# A minibinder against a metal-binding protein from Ectothiorhodospiraceae

Our target is a metal-binding protein from Ectothiorhodospiraceae, or possibly one domain of it: MGQLIATDKDIKVFKTPYCGCCNDWVTYMEQEGFTVEAVDVSQEQLNRLKYHGGLQPGMGSCHTAFIDGYLIEGHVPASDIRRLLDQQPDVAGLAVPGMPVGSPGMEMGDRFDAFDVITFDRSGQSEVFSRHNQN

We start from this 74-residue minibinder: RETIEERLKRNPKAFNYLISKYIKYEVELEKYGEIEGKEEKLIEFLREEAKKLEGFSNLSLEEIREVYEILKNA

This is the structural model for those sequences.
């Protein structure tokens, strides 16, 4: 397993330049205590990051982030990222497919749609890592 | 004998690290508009970054060029 030099609070977020909800997630992560580096890339570069990091078609979102060698796709809650970093599971990363209303950075008034955070690995296997807004 | 591509596929943390560093550095090079020797700069960059990864720290120049081609064509 590769060793990473960056701290567990350093997260790099790749997004296209004009993504409003991506910027909202960046702000959320900063409020949660992470040091965030946002890197503007082309859509083509973003697609390369997503799909060669092990993410399967249909799991994509508006931004792709990396922390401690894990790929974090989309509007993942900070609590799940902290648990991932603590448990160090043998997976490629976490994803919240799409942009569920009420997920972090997607707050739209008082609407909170249910969504799952999933793990994924390079074989295409995924499992539910956490469930949110299940009422 | 396992290829470089196979080694990257079975080590997602190493692959995630290298592709994220590659794309970030590529963006930096493009920012300045003058990219004479861009391939050599990216290969040298990848060589230094790979030294930080267990299992990829002792790659030959030929193996690093193979990593570059995989990431370039990703």
């Amino acid at each position: 397993m590769g060793q990473l030099i960056a701290t567990d609070k350093d997260i790099k977020v790749f997004k296209t330049p004009y993504c409003g909800c991506c910027n909202d997630w960046v702000t959320y992560m900063e409020q949660e205590g992470f040091t965030v580096e946002a890197v503007d890339v082309s859509q083509e570069q973003l697609n390369r990051l997503k799909y060669h990091g092990g993410l399967q078609p249909g799991m994509g979102s508006c931004h792709t982030a990396f922390i401690d060698g894990y790929l974090i796709e989309g509007h993942v809650p900070a609590s799940d990222i902290r648990r991932l970093l603590d448990q160090q599971p043998d997976v490629a990363g976490l994803a919240v497919p799409g942009m569920p209303v009420g997920s972090p950075g997607m707050e739209m008034g008082d609407r909170f749609d249910a969504f799952d955070v999933i793990t994924f690995d390079r074989s295409g296997q995924s499992e539910v890592f956490s469930r949110h807004n299940q009422n | 004998r396992e290829t470089i591509e196979e080694r990257l596929k079975r080590n997602p943390k190493a692959f995630n690290y290298l592709i994220s560093k590659y794309i970030k550095y590529e963006v930096e090079l493009e920012k300045y508009g003058e990219i004479e020797g861009k391939e050599e700069k990216l290969i040298e960059f990848l060589r230094e970054e790979a030294k930080k990864l267990e299992g990829f720290s002792n790659l030959s120049l030929e193996e690093i060029r193979e990593v570059y081609e995989i990431l370039k064509n990703a």

The site combines a target helix bearing Q45, R48, L49 and H52, strand residues including F14 and F66, and loop residues such as D68 and R122. The binder lays helix 2 across this surface, with its C-terminal end beside the target helix. All structures here are predicted, and every effect comes from comparing modelled interfaces, with nothing measured. We judge each variant against the baseline, the best design so far.

## The first loop, helix 2 and the C-terminal end

We begin with N11E, in the loop before helix 2, where the asparagine has no stable contact with the target. The mutation is computed to be neutral, so we keep N11. The glutamate finds no partner either, which probably explains the indifference.

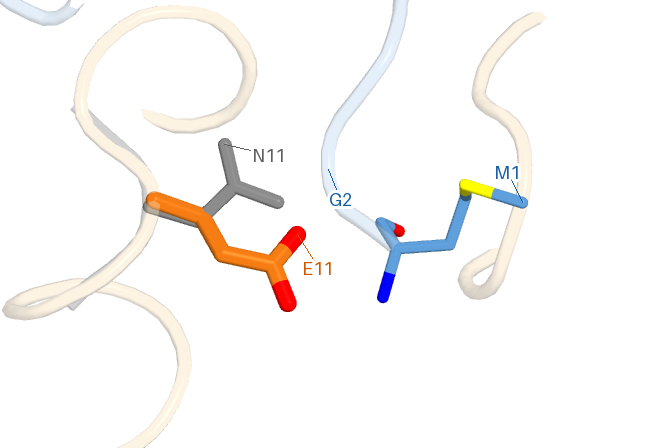
N11E near target M1 and G2, with the old side chain in gray, the new one in orange and target residues in blue. Only one of the repeated predictions is pictured each time, with dashes for its possible hydrogen bonds; some don't hold up in repeat predictions, and the text doesn't count them.

Next comes K72Y in helix 4, where the lysine makes a backbone hydrogen bond to target R48. This is computed to be favorable and becomes the baseline. The tyrosine only grazes R48, but binder I70 and N73 gain backbone hydrogen bonds to target H52, and binder N16 gains a hydrogen bond to target R122. The benefit therefore seems indirect, perhaps a resettling of the C-terminal end.

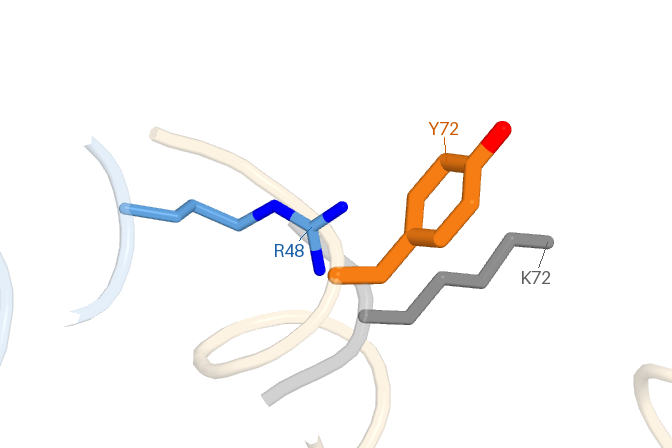
K72Y beside target R48.

Now we combine S20T, E30R and L71R. S20 rests against target F14 and F66, E30 hydrogen-bonds to target Q45, and L71 has a backbone hydrogen bond to target H52. The combination is computed to be strongly unfavorable, and we drop it. No reliable binding arrangement is predicted. Crowding at position 20 or added positive charge near target R48 could be responsible, but we cannot separate the mutations.

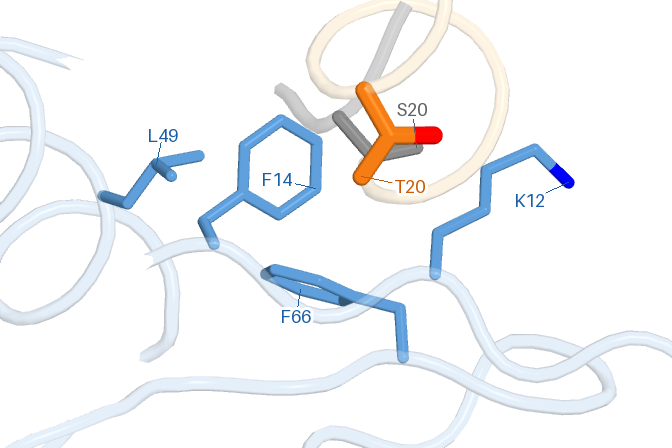
S20T among target K12, F14, L49 and F66.

What about L71F alone, replacing the leucine whose backbone bonds to target H52? It is computed to be neutral, and leucine stays. The phenylalanine leans on H52 and its backbone bonds to target R48, while binder N73 loses its bond to H52. Gain and loss may cancel.

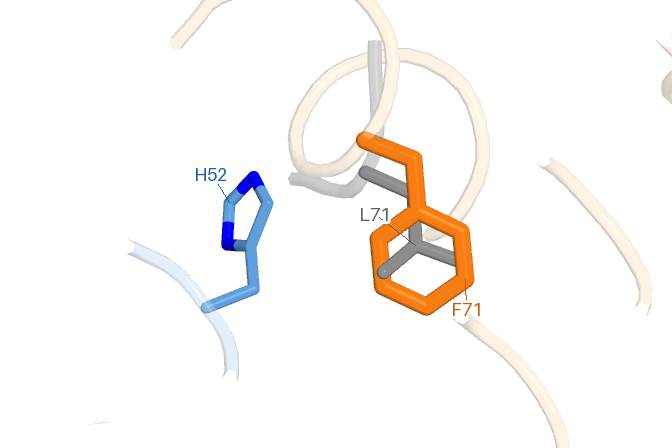
L71F beside target H52.

A74E changes the binder's last residue, an alanine touching target R48. The computed effect is negligible, so we keep alanine. The glutamate lies against target Y51 and forms no salt bridge with R48, so its charge apparently adds little.

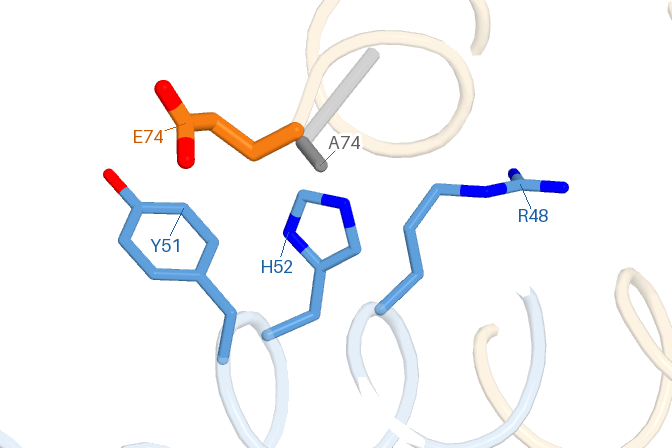
A74E with target R48, Y51 and H52.

## Helices 2 and 4, from A92 to Q45 on the target

P12L replaces the proline at the start of helix 2, which sits against target A92. This single mutation is computed to be strongly unfavorable and is discarded. Leucine reaches both A92 and target R122, and binder I23 picks up target R48, but neighboring K13 loses its hydrogen bond to the backbone of target D68. Proline's rigid ring may hold the start of the helix in a shape that positions K13.

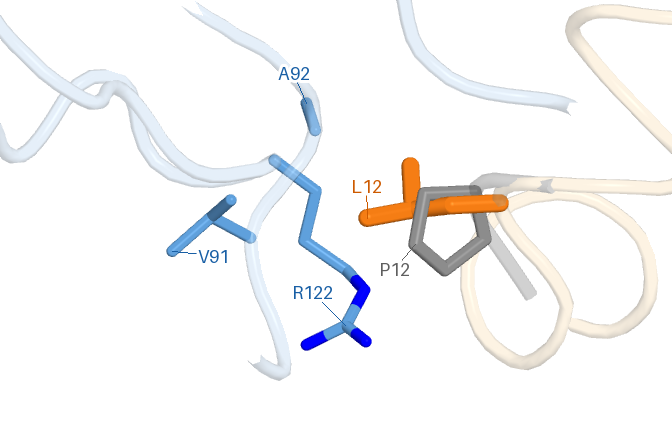
P12L with target V91, A92 and R122.

One turn along, F15M replaces a ring that lies against target R122. The change is computed to be favorable, and we carry it forward. Methionine touches both R122 and target H52. Binder K9 gains a backbone hydrogen bond to R122, P12 also meets R122, and I19 meets target F66, although N16 loses its bond to R122. A flexible chain may let the helix seat more closely than the ring does.

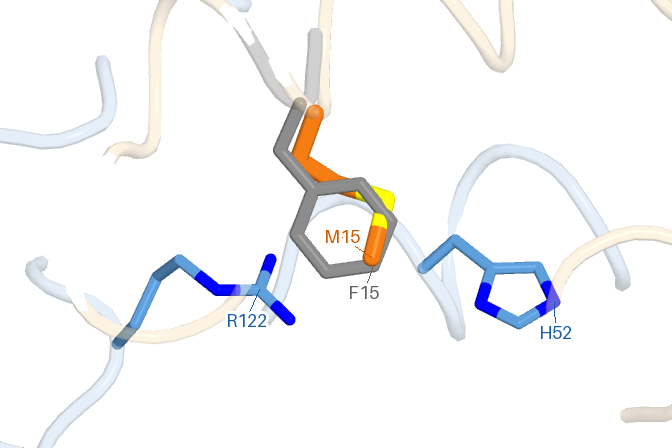
F15M with target H52 and R122.

We return to L71, with its backbone bond to target H52, for L71V. This is computed to be unfavorable, so the baseline stands. Valine only brushes target R48 and H52, and the bond is gone. Being short and branched near the backbone, it probably suits this helix less well than leucine or phenylalanine.

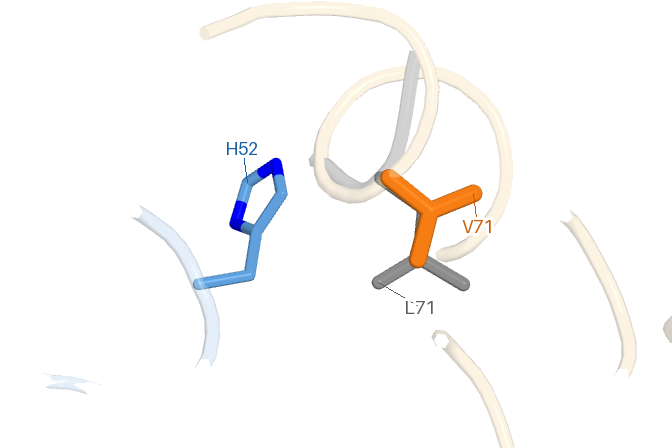
L71V beside target H52.

The next variant carries P12E, N16D and E26N. P12 touches target A92 and R122. N16 lies against target F66 and hydrogen-bonds to the backbones of target G69 and A92, while E26 bonds to target Q45 and forms a salt bridge with target R48. Together they are computed to be strongly unfavorable, and none is kept. The complex can no longer be placed with confidence. Aspartate cannot donate hydrogen bonds as asparagine does, position 26 loses its charge, and the proline is gone; any of these could contribute.

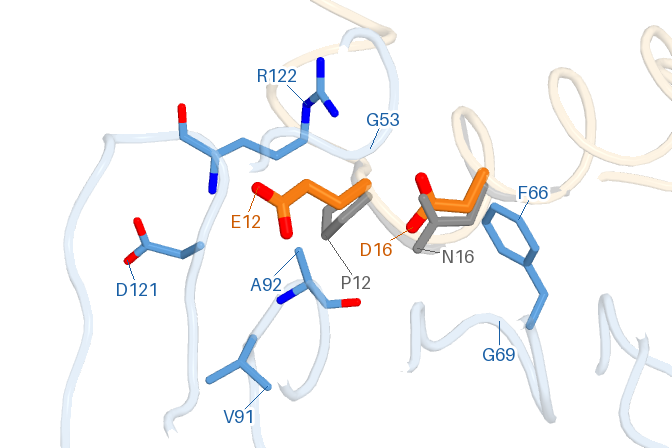
N16D and P12E laid onto the baseline's pose, with target F66, G69, A92 and R122 among the residues drawn.

We meet L71F again, now with M15 present and the leucine's backbone still bonded to target H52. The computed result is essentially unchanged, and L71 remains. As before, the ring meets H52 and the backbone bonds to target R48. Binder A74 gains contact with H52, but N73 loses its bond there and I19 leaves target F66, apparently another even trade.

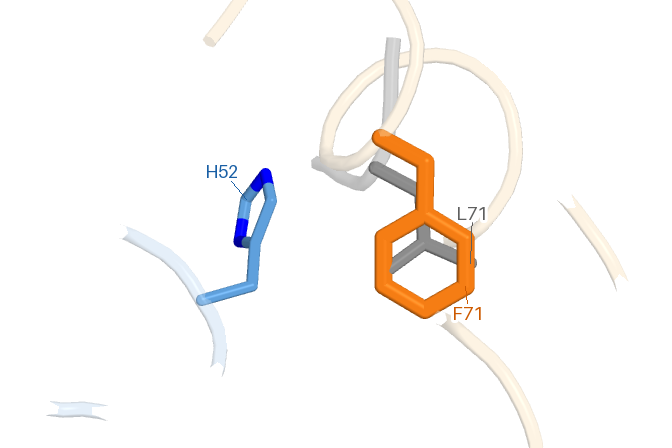
L71F beside target H52, in the binder carrying M15.

Now take E30L, L53K and L71K. E30 hydrogen-bonds to target Q45, L53 grazes target L4 from a loop, and L71 has its backbone bond to target H52. This set is computed to be strongly unfavorable and is set aside. It yields no dependable pose. Like the earlier variant with E30R and L71R, it removes E30 and makes position 71 positive, which is suggestive but isolates neither change.

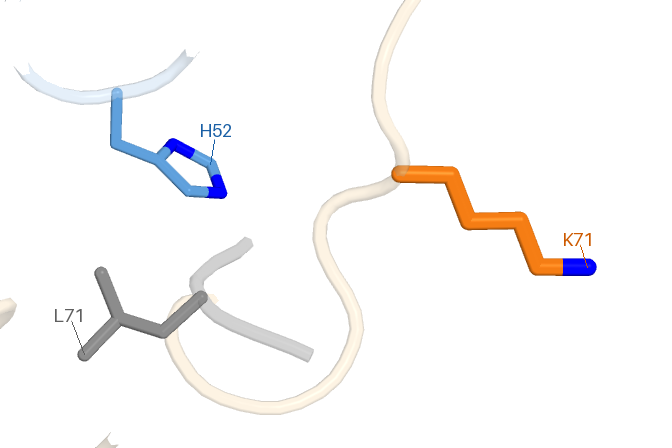
L71K laid onto the baseline's pose, beside target H52.

## Helix 1 and the surface around H52 and R122

Here we combine E5K and K9Y in helix 1 with the reversion Y72K. E5 has no lasting target contact, K9 makes a backbone bond to target R122, and Y72 skims target R48. The variant is computed to be favorable, and all three mutations enter the baseline. Y9 hydrogen-bonds to target H52 and lies against R122, while K5 has no partner and K72 only skims R48. Binder P12 loses contact with R122, and A74 with R48. Tyrosine's ring and hydroxyl make Y9 the likeliest contributor, though it is never tested alone.

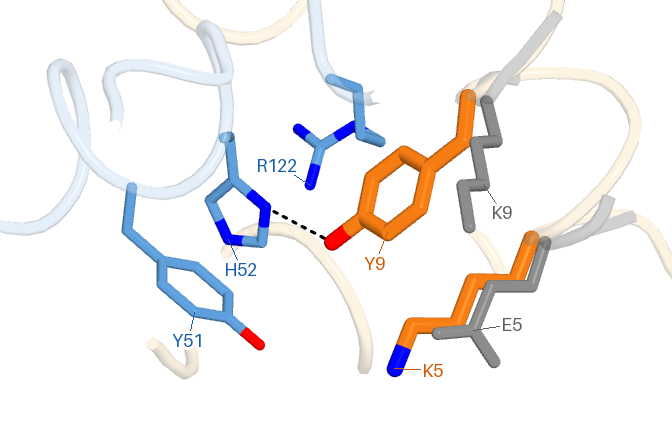
K9Y and E5K with target Y51, H52 and R122.

Next are K13Q, I23F and A74L. K13 forms a salt bridge and a hydrogen bond with target D68, bonds to target Q88, and rests on target G69 and Y70. I23 sits against target F14, Q45 and L49, and A74 against target Y51. The outcome is computed to be strongly unfavorable, so we keep the baseline. Q13 retains only G69 and Y70, F23 additionally reaches target V41, and L74 moves to target H52. The pose shifts, drawing binder M15 and I19 off H52, and I19 off L49. Losing the lysine's polar anchor and wedging in a larger ring are both plausible causes.

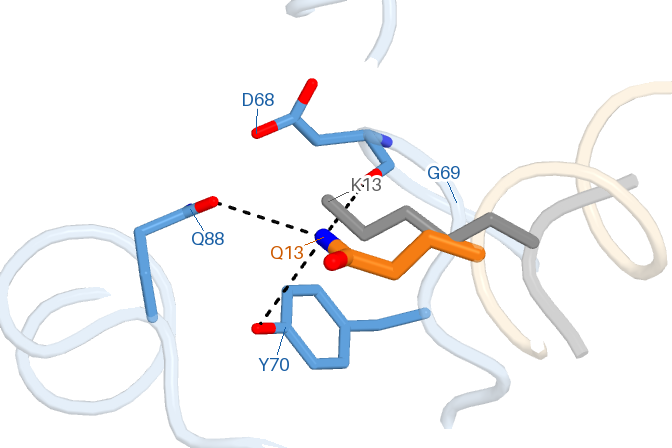
K13Q with target D68, G69, Y70 and Q88.

Then come P12W, M15Q and K21D. P12 touches target A92, M15 touches target H52, and K21 sits near the like charge of target K12. This variant is computed to be unfavorable and is not retained. Yet W12 spreads over target Y70, V91, A92 and R122, Q15 bonds to the H52 backbone, and D21 forms a salt bridge with K12. Binder Y9 also bonds to the R122 backbone, while K24 leaves target V39. These contacts do not explain the result, though losing proline may again matter.

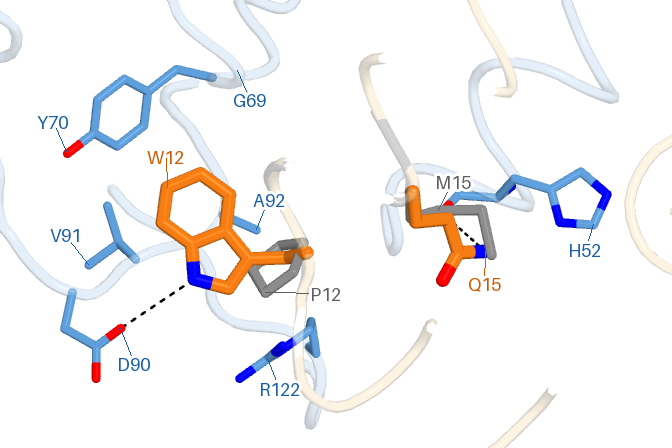
P12W and M15Q, with target H52, Y70, V91, A92 and R122 among the residues drawn.

## The loop and tail positions

E54D shortens a loop glutamate that just brushes target M1. It is computed to be neutral, and E54 stays. Aspartate makes no persistent contact, but there was probably little to lose.

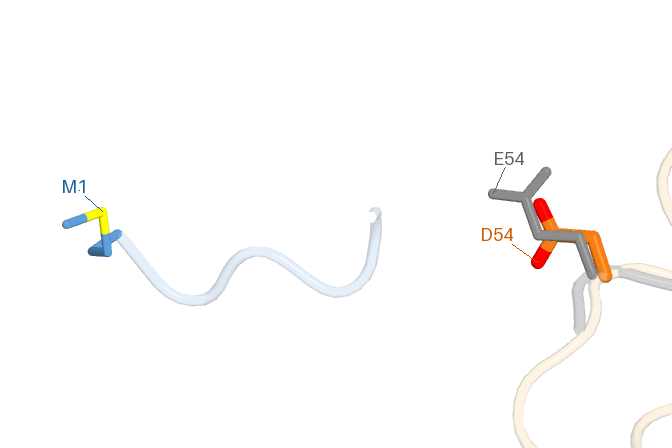
E54D near target M1.

A74I enlarges the terminal alanine, which rests on target Y51. This too is computed to make no real difference, so alanine remains. Isoleucine touches both Y51 and target R48, but extra contact at a presumably mobile chain end may be worth little.

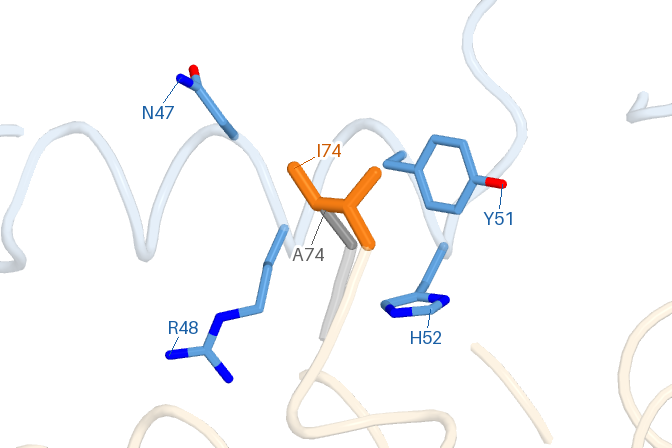
A74I with target N47, R48, Y51 and H52.

## The complex as a whole

Our best design differs from the start by E5K, K9Y and F15M, with position 72 back to lysine: RETIKERLYRNPKAMNYLISKYIKYEVELEKYGEIEGKEEKLIEFLREEAKKLEGFSNLSLEEIREVYEILKNA

Its interface is predicted with confidence and is computed to be far more favorable than the starting one.

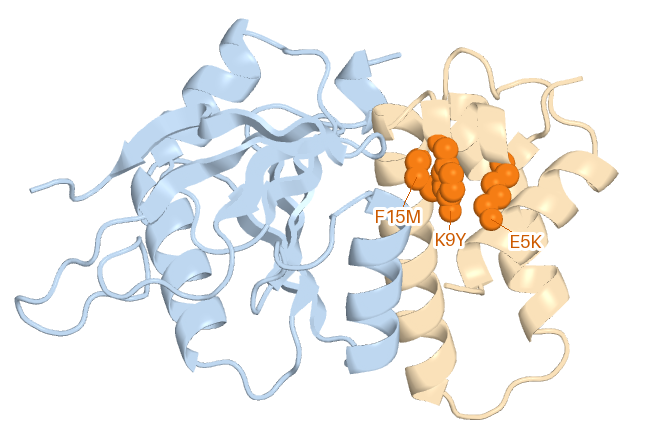
The final complex, with the target in pale blue, the binder in pale orange and the side chains that differ from the start as orange spheres.

So what does this target want? The predictions favor a helix that lays I19, a small S20, I23 and V27 across the largely nonpolar surface of target F14, V41, L49 and F66. Polar side chains surround that core: K13 for target D68 and Q88, N16 for the target G69 backbone, K24 for target E37, E26 for target R48, and E30 for target Q45. These roles rest on modelled contacts and combined mutations, without individual tests.

Beside target H52 and R122, the predictions favor flexible methionine over phenylalanine at position 15, and probably tyrosine at 9. They favor proline at 12, and leucine or phenylalanine at 71, where the binder's C-terminal backbone bonds to target R48 and H52. Positions 11, 54 and 74 tolerate the single mutations tried. The modelling argues against replacing P12, placing valine at 71, or combining changes that remove the polar anchors, and it shows that added contacts alone need not improve predicted binding.